A site built from helices and a neighbouring loop poses a mixed chemical problem: a binder must cover greasy side chains while accommodating charged groups and exposed backbone. Here that site belongs to a DUF1476 domain-containing protein from Lichenibacterium, and the binder is a 74-residue minibinder. However believable they seem, all structures and binding effects here are computed, not measured.

Target sequence: MTTFDDRERAFENLFAHDQDLAFRAQARRNRDIGLWAAGQLGQSGEAADLYASQVLMASVEKGGTEAVIAKVREDLARHGVAVSDHQIRHRMDEMLASAIDHVKHD

Starting binder, the first working design: DGEPVLIAKRARAVVVDFPNQEFELIEFFDENGKLVAKAIRDKDGNIYMFIDGKKRLVEVIRDKDDNYYARIIN

Predicted complex (target, then binder):
């Protein structure tokens, strides 16, 4: 079922893809912390991608980054891996710096 | 489901690639450039927002004047 009405018929493509470095880097950072956490959970391949997609989904929540940190901490704790919010945030900050560099030179 | 509600005047998206799938992260802005909402679109084209702390499937409509509307589908 399409949800468009007559007014929207003029626009087939809903969203313009943006080249803003900060926006792209933040999205990449959230993917990367999810992939890192999947590794800590012993996951690889499709399972790791699925887990990281759930982390990315958490980034859409109110509170964004804090929701990501909370999910990762709770999931790792459930798996017997103790990391603090500070440790996760520090890793995410490092990943953001890396992501910015990557997006600039990609 | 609800009636379409005007949410934004501008939106931007970025594709986030995983080895086996991709998502679009979407940010919505008002006429003053303030970020007012976020959403994610999956590989099947389903768009989700968190509303009142719950993940909700939404319809997003852009009219000819670049007004963005959202409606919860449930």
């Amino acid at each position: 079922m399409t949800t468009f009405d007559d007014r929207e018929r003029a626009f087939e493509n809903l969203f313009a893809h943006d080249q803003d470095l900060a926006f792209r880097a933040q999205a990449r950072r959230n993917r990367d912390i999810g992939l890192w956490a999947a590794g800590q959970l012993g996951q690889s391949g499709e399972a790791a991608d699925l887990y990281a997609s759930q982390v990315l989904m958490a980034s859409v929540e109110k509170g964004g980054t804090e929701a990501v940190i909370a999910k990762v901490r709770e999931d790792l704790a459930r798996h017997g891996v103790a990391v603090s919010d500070h440790q996760i945030r520090h890793r995410m900050d490092e990943m953001l710096a890396s992501a910015i560099d990557h997006v600039k030179h990609d | 489901d609800g009636e379409p509600v005007l949410i934004a005047k501008r939106a931007r998206a970025v594709v986030v690639d995983f080895p086996n799938q991709e998502f679009e992260l979407i940010e919505f802005f008002d006429e003053n450039g303030k970020l007012v909402a976020k959403a994610i679109r999956d590989k099947d084209g389903n768009i989700y927002m968190f509303i009142d702390g719950k993940k909700r499937l939404v319809e997003v409509i852009r009219d000819k004047d670049d007004n963005y509307y959202a409606r919860i589908i449930n």

Q: Binder E27, on strand 2, lies against target F23. What does the substitution E27I do?

A: The mutant comes out behind in the prediction and is dropped. Isoleucine still meets target F23, but the binder docks differently, so the cause may extend beyond this contact.

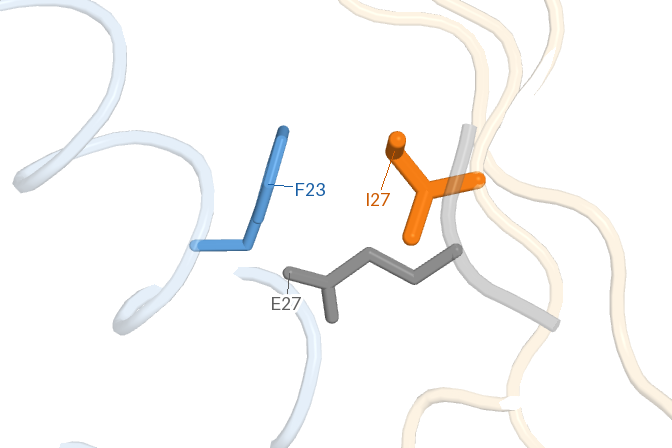
E27I beside target F23, with the old side chain gray, the new one orange and target residues blue. Only one of the repeated predictions is pictured each time, with dashes for its possible hydrogen bonds; the text follows the consensus of the predictions, so the two can differ.

Q: Binder E24, also on strand 2, hydrogen-bonds to target H17. How does E24Y fare?

A: It comes out about level and is not kept. Tyrosine gives up the hydrogen bond and touches target F11, while binder R41 gains a salt bridge to target E8. Gains and losses may cancel.

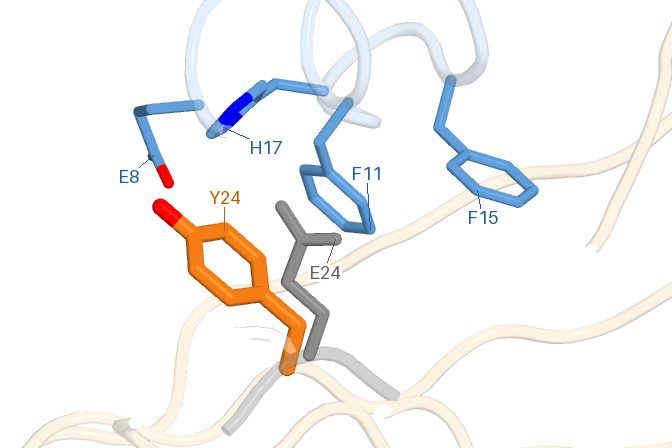
E24Y with target E8, F11, F15 and H17.

Q: On strand 4, binder Y48 only grazes target V60. What follows from Y48L?

A: The prediction hardly moves, so tyrosine stays. Leucine rests against target M57, but this added hydrophobic contact seems to be worth little.

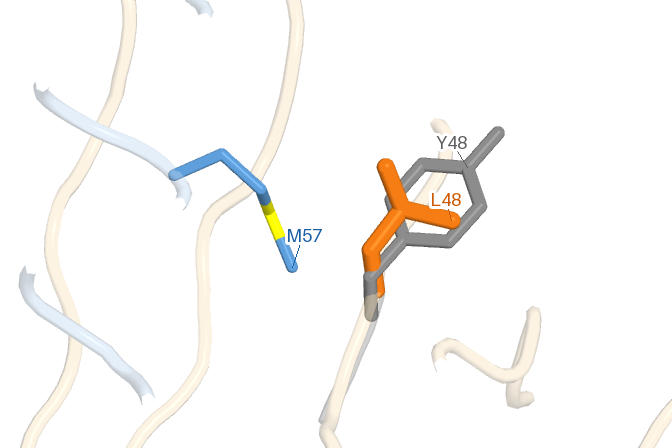
Y48L beside target M57.

Q: On binder strand 1, V15 touches target H17, and F18 touches target R31, L35, D49, A52 and L56. In the next loop, binder N20 hydrogen-bonds to target D49. What if V15T, F18L and N20S come together?

A: This mutant comes out ahead in the prediction and becomes the working design. Threonine adds a hydrogen bond to target H17, leucine keeps the ring's partners except L56, and serine sits against D49 with the hydrogen bonding preserved. Small hydroxyl side chains plausibly suit these polar partners, but no single substitution can take the credit.

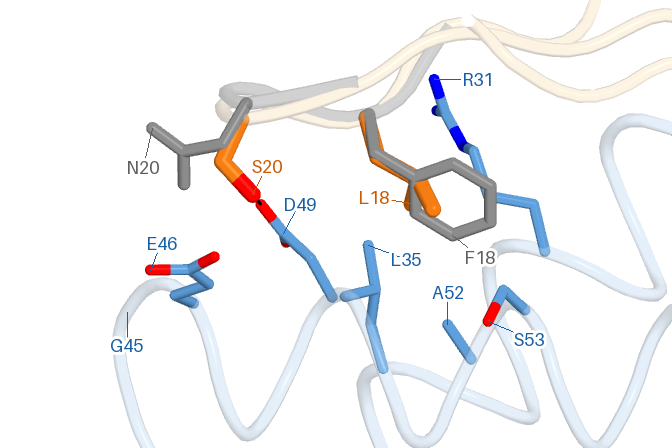
F18L and N20S with target R31, L35, G45, E46, D49, A52 and S53.

Q: Binder A39, on strand 3, is just within reach of target V60. What does A39L bring?

A: It falls behind, and alanine stays. Leucine engages the target no more closely, so the contacts do not explain the loss.

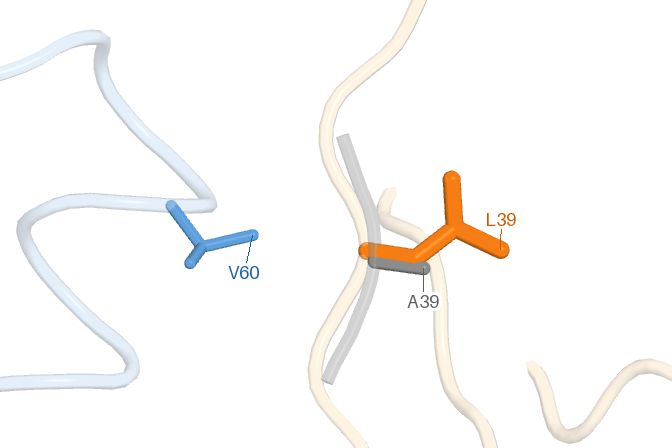
A39L near target V60.

Q: Binder L18 now sits among target R31, L35, D49 and A52. What happens on reverting it with L18F?

A: The two come out roughly even, and leucine remains. Phenylalanine also reaches target S53 and L56, yet either hydrophobic residue appears adequate. This suggests that the earlier gain owed more to V15T, N20S or both.

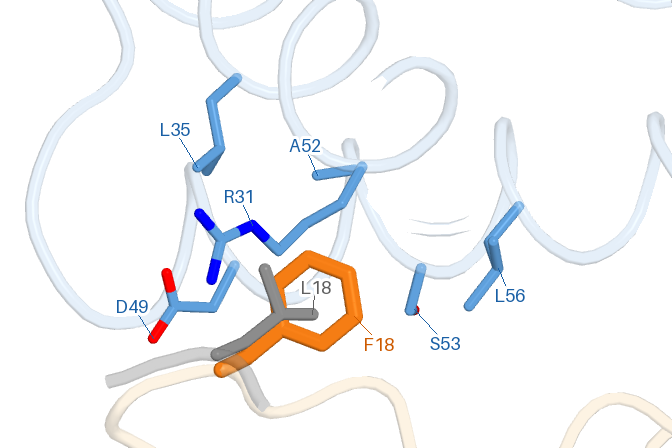
L18F among target R31, L35, D49, A52, S53 and L56.

Q: Binder R12, on strand 1, forms salt bridges with target D18 and D20 and leans on target F23. How does R12H compare?

A: The prediction puts it behind, so arginine stays. Histidine touches target F23 but loses the salt bridges. The binder shifts, and its A13 loses backbone hydrogen bonds to target A16 and D18. A long, positive side chain probably helps align this strand with the target loop.

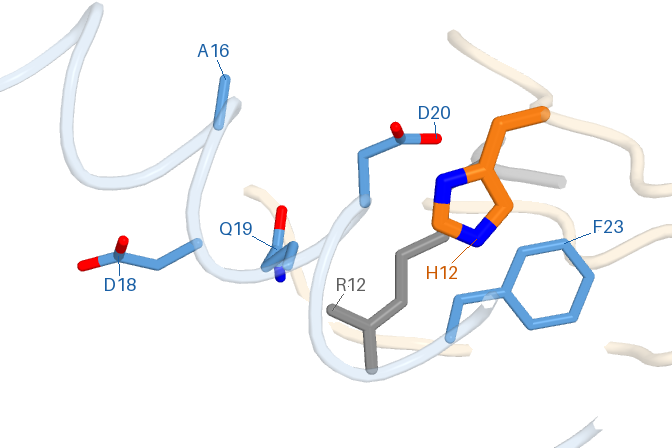
R12H with target A16, D18, Q19, D20 and F23.

Q: On strand 2, binder L25 contacts target A27. Does L25I matter?

A: It finishes about level and is set aside. Isoleucine meets target F23 and V60 instead, while a salt bridge and a backbone hydrogen bond to target D18 disappear, apparently an even trade.

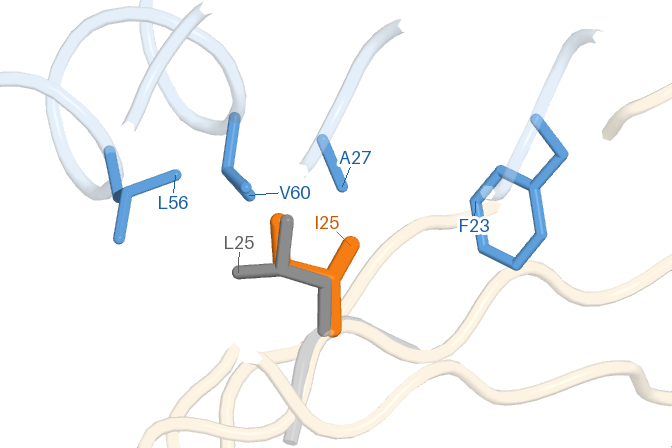
L25I with target F23, A27, L56 and V60.

Q: Binder A39 still only brushes target V60. What about A39F?

A: The mutant comes out behind and is discarded. The ring makes no closer contact, and binder A11 and R12 lose interactions with the target loop. Since leucine also trailed, bulk here may disturb the binder's own packing.

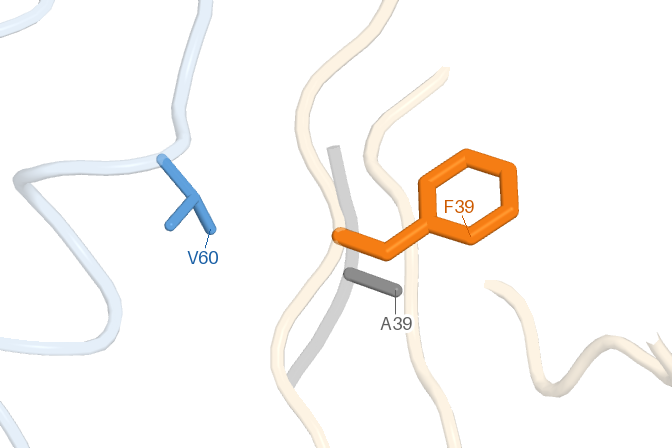
A39F near target V60.

Q: Binder E22, on strand 2, has no lasting contact with the target. What is the effect of E22Q?

A: It moves ahead in the prediction and joins the working design. Glutamine has no regular partner either, but binder V16 now touches target A27, and binder Y48 touches target M57. Removing a negative charge may help indirectly against an acidic target.

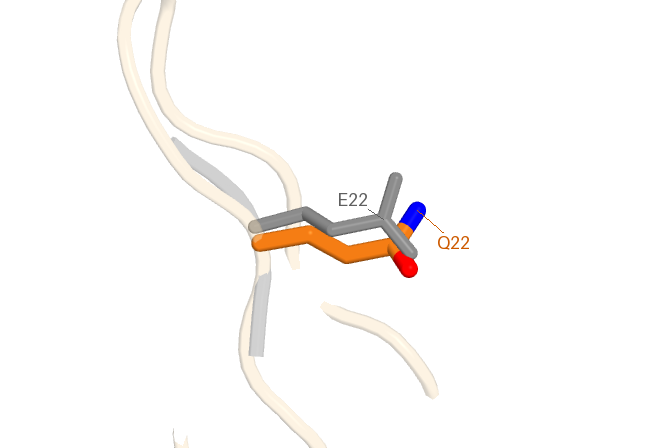
E22Q, with no target residue close enough to draw.

Q: Binder I40, on strand 3, nestles against target L56, M57 and V60. Where does I40V land?

A: Far behind in the prediction, so isoleucine stays. Valine, just one carbon smaller, retains only M57 of those partners, and binder Y48 loses its contact with that methionine. The extra reach seems necessary to span this hydrophobic patch.

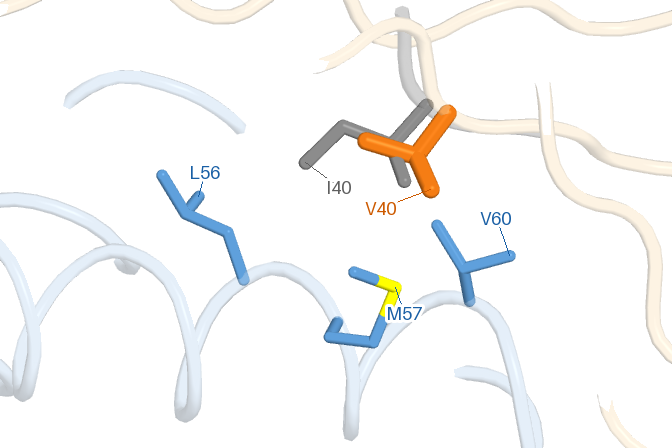
I40V facing target L56, M57 and V60.

Q: On strand 2, binder Q21 skims target D49 and S53, and binder E24 hydrogen-bonds to target H17. On strand 4, binder F50 covers target M57, V60 and E61. How do Q21V, E24D and F50Y do together?

A: They come out behind, and none is kept. Valine touches target D49 and L50, and aspartate preserves the hydrogen bond, but tyrosine loses target M57. Binder V16 and L18 also lose contacts. Looser packing against the helices may be responsible, though the three effects cannot be separated.

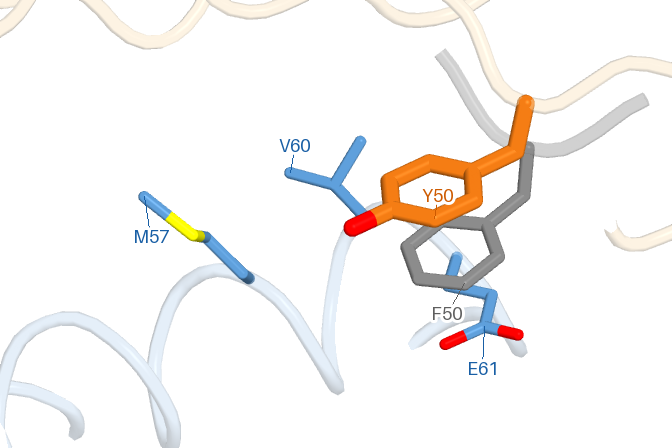
F50Y with target M57, V60 and E61.

Q: Binder D17, on strand 1, hydrogen-bonds through its backbone to target R31. What does D17Q change?

A: The prediction is essentially a tie, and aspartate remains. The bond survives, as is reasonable for one made by the main chain.

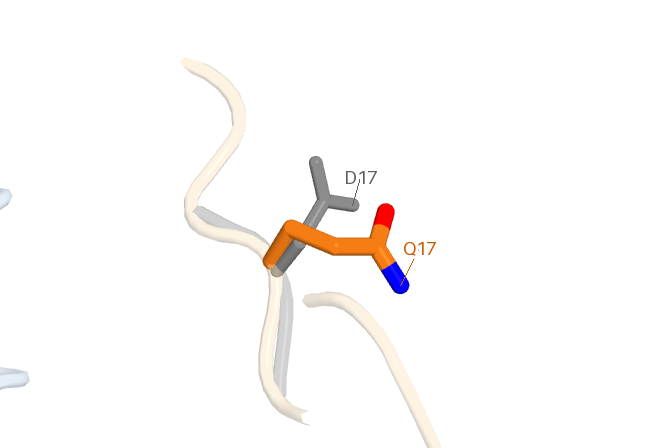
D17Q, with no target residue near enough to show.

Q: Binder L18 is surrounded by target R31, L35, D49, A52 and S53. How is L18Q received?

A: This mutant comes out far behind and is dropped. Glutamine holds on to target R31 alone. With leucine and phenylalanine performing alike, the likely requirement is a hydrophobic group, since a polar amide is costly to bury without hydrogen-bond partners.

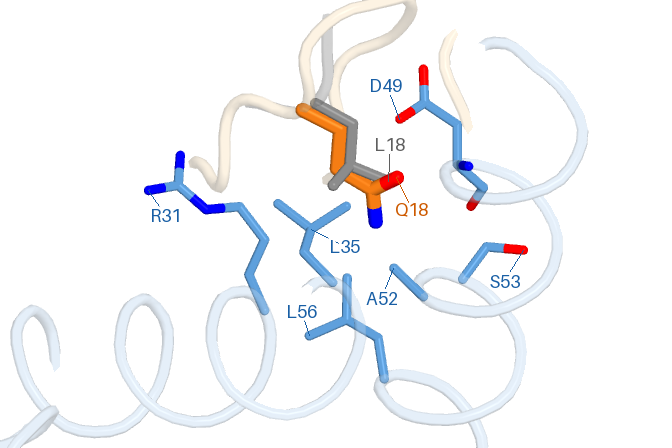
L18Q with target R31, L35, D49, A52, S53 and L56.

Q: The binder's own F23, on strand 2, touches target S53. What comes of F23I?

A: The prediction places it ahead, making it the working design. Isoleucine contacts target S53 and L56, and binder L25 now reaches that leucine too. A compact, beta-branched residue suits a strand and may let this one settle closer to the helix.

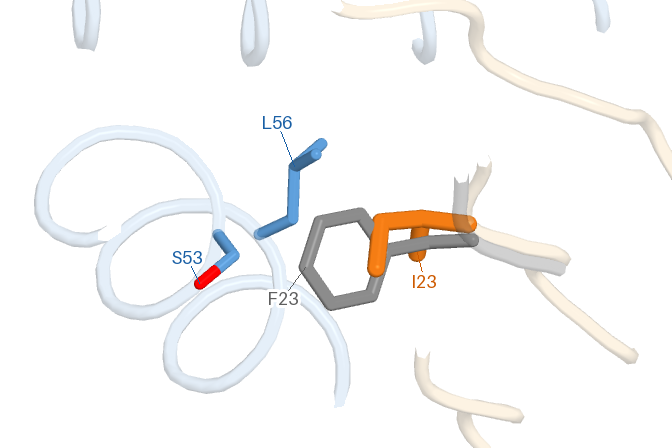
F23I beside target S53 and L56.

Q: Binder E24 still hydrogen-bonds to target H17. What happens with E24H?

A: It comes out neither ahead nor behind, and glutamate stays. Histidine finds no consistent target partner. As with tyrosine, losing this hydrogen bond seems tolerable.

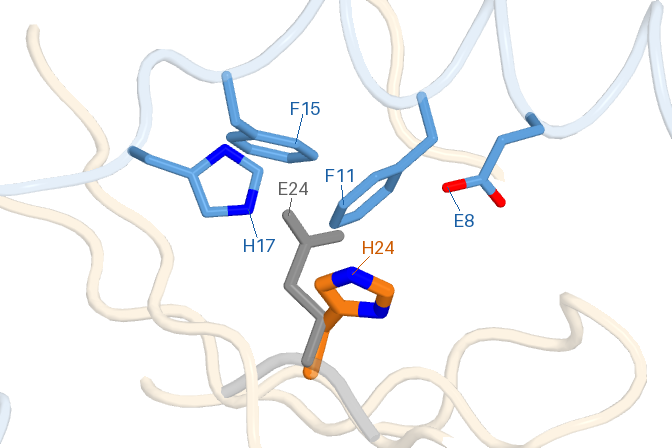
E24H with target E8, F11, F15 and H17.

Q: Binder E59, on strand 5, has no persistent target contact in the working design. How does E59D perform?

A: It draws about level and is not adopted. Aspartate likewise stays unengaged. Elsewhere, contacts are gained with target F11 and lost with target F15, perhaps offsetting each other.

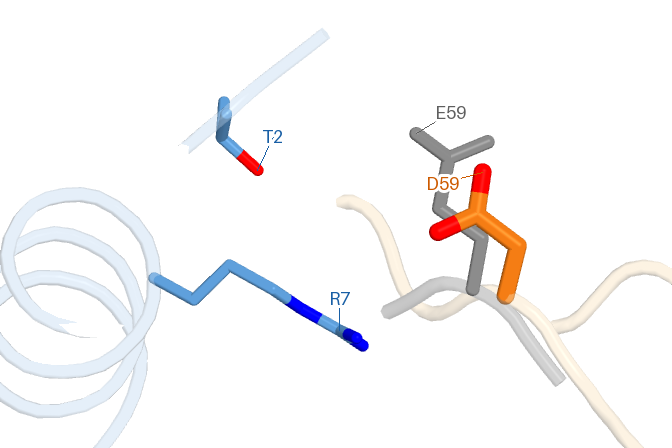
E59D near target T2 and R7.

The best design overall carries V15T, F18L, N20S, E22Q and F23I. It comes out far ahead of the start in the prediction, with a confidently modelled interface.

Final sequence: DGEPVLIAKRARAVTVDLPSQQIELIEFFDENGKLVAKAIRDKDGNIYMFIDGKKRLVEVIRDKDDNYYARIIN

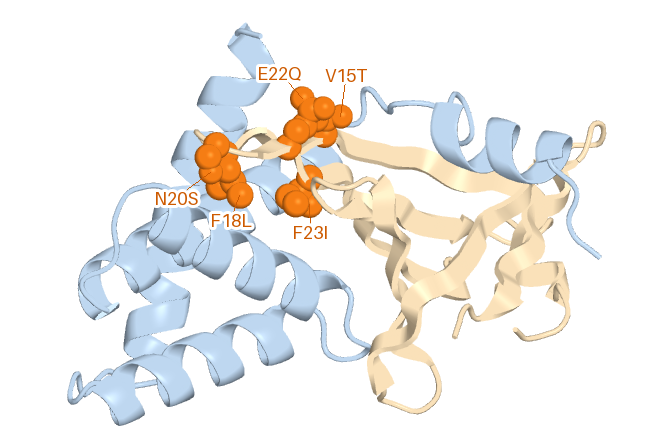
The final complex, with the target pale blue, the binder pale orange and side chains that differ from the start as orange spheres.

Against this target, the predictions favor well-fitted hydrophobic side chains along the helices. That means leucine or phenylalanine at binder position 18, beside target L35 and A52, isoleucine at 23 against target S53 and L56, and isoleucine at 40 across target L56, M57 and V60.

At the target loop, they favor arginine at binder position 12, paired with target D18 and D20, alongside backbone hydrogen bonds from binder A13. Binder T15 and S20 are favored as part of a group, and neutral glutamine is preferred to glutamate at 22. Binder positions 17, 24, 25, 48 and 59 tolerate the single substitutions tried.

Above all, the predictions argue against a polar residue at binder position 18 or a shorter one at 40. They also disfavor bulk at 39, histidine at 12, isoleucine at 27, and the combination of Q21V, E24D and F50Y.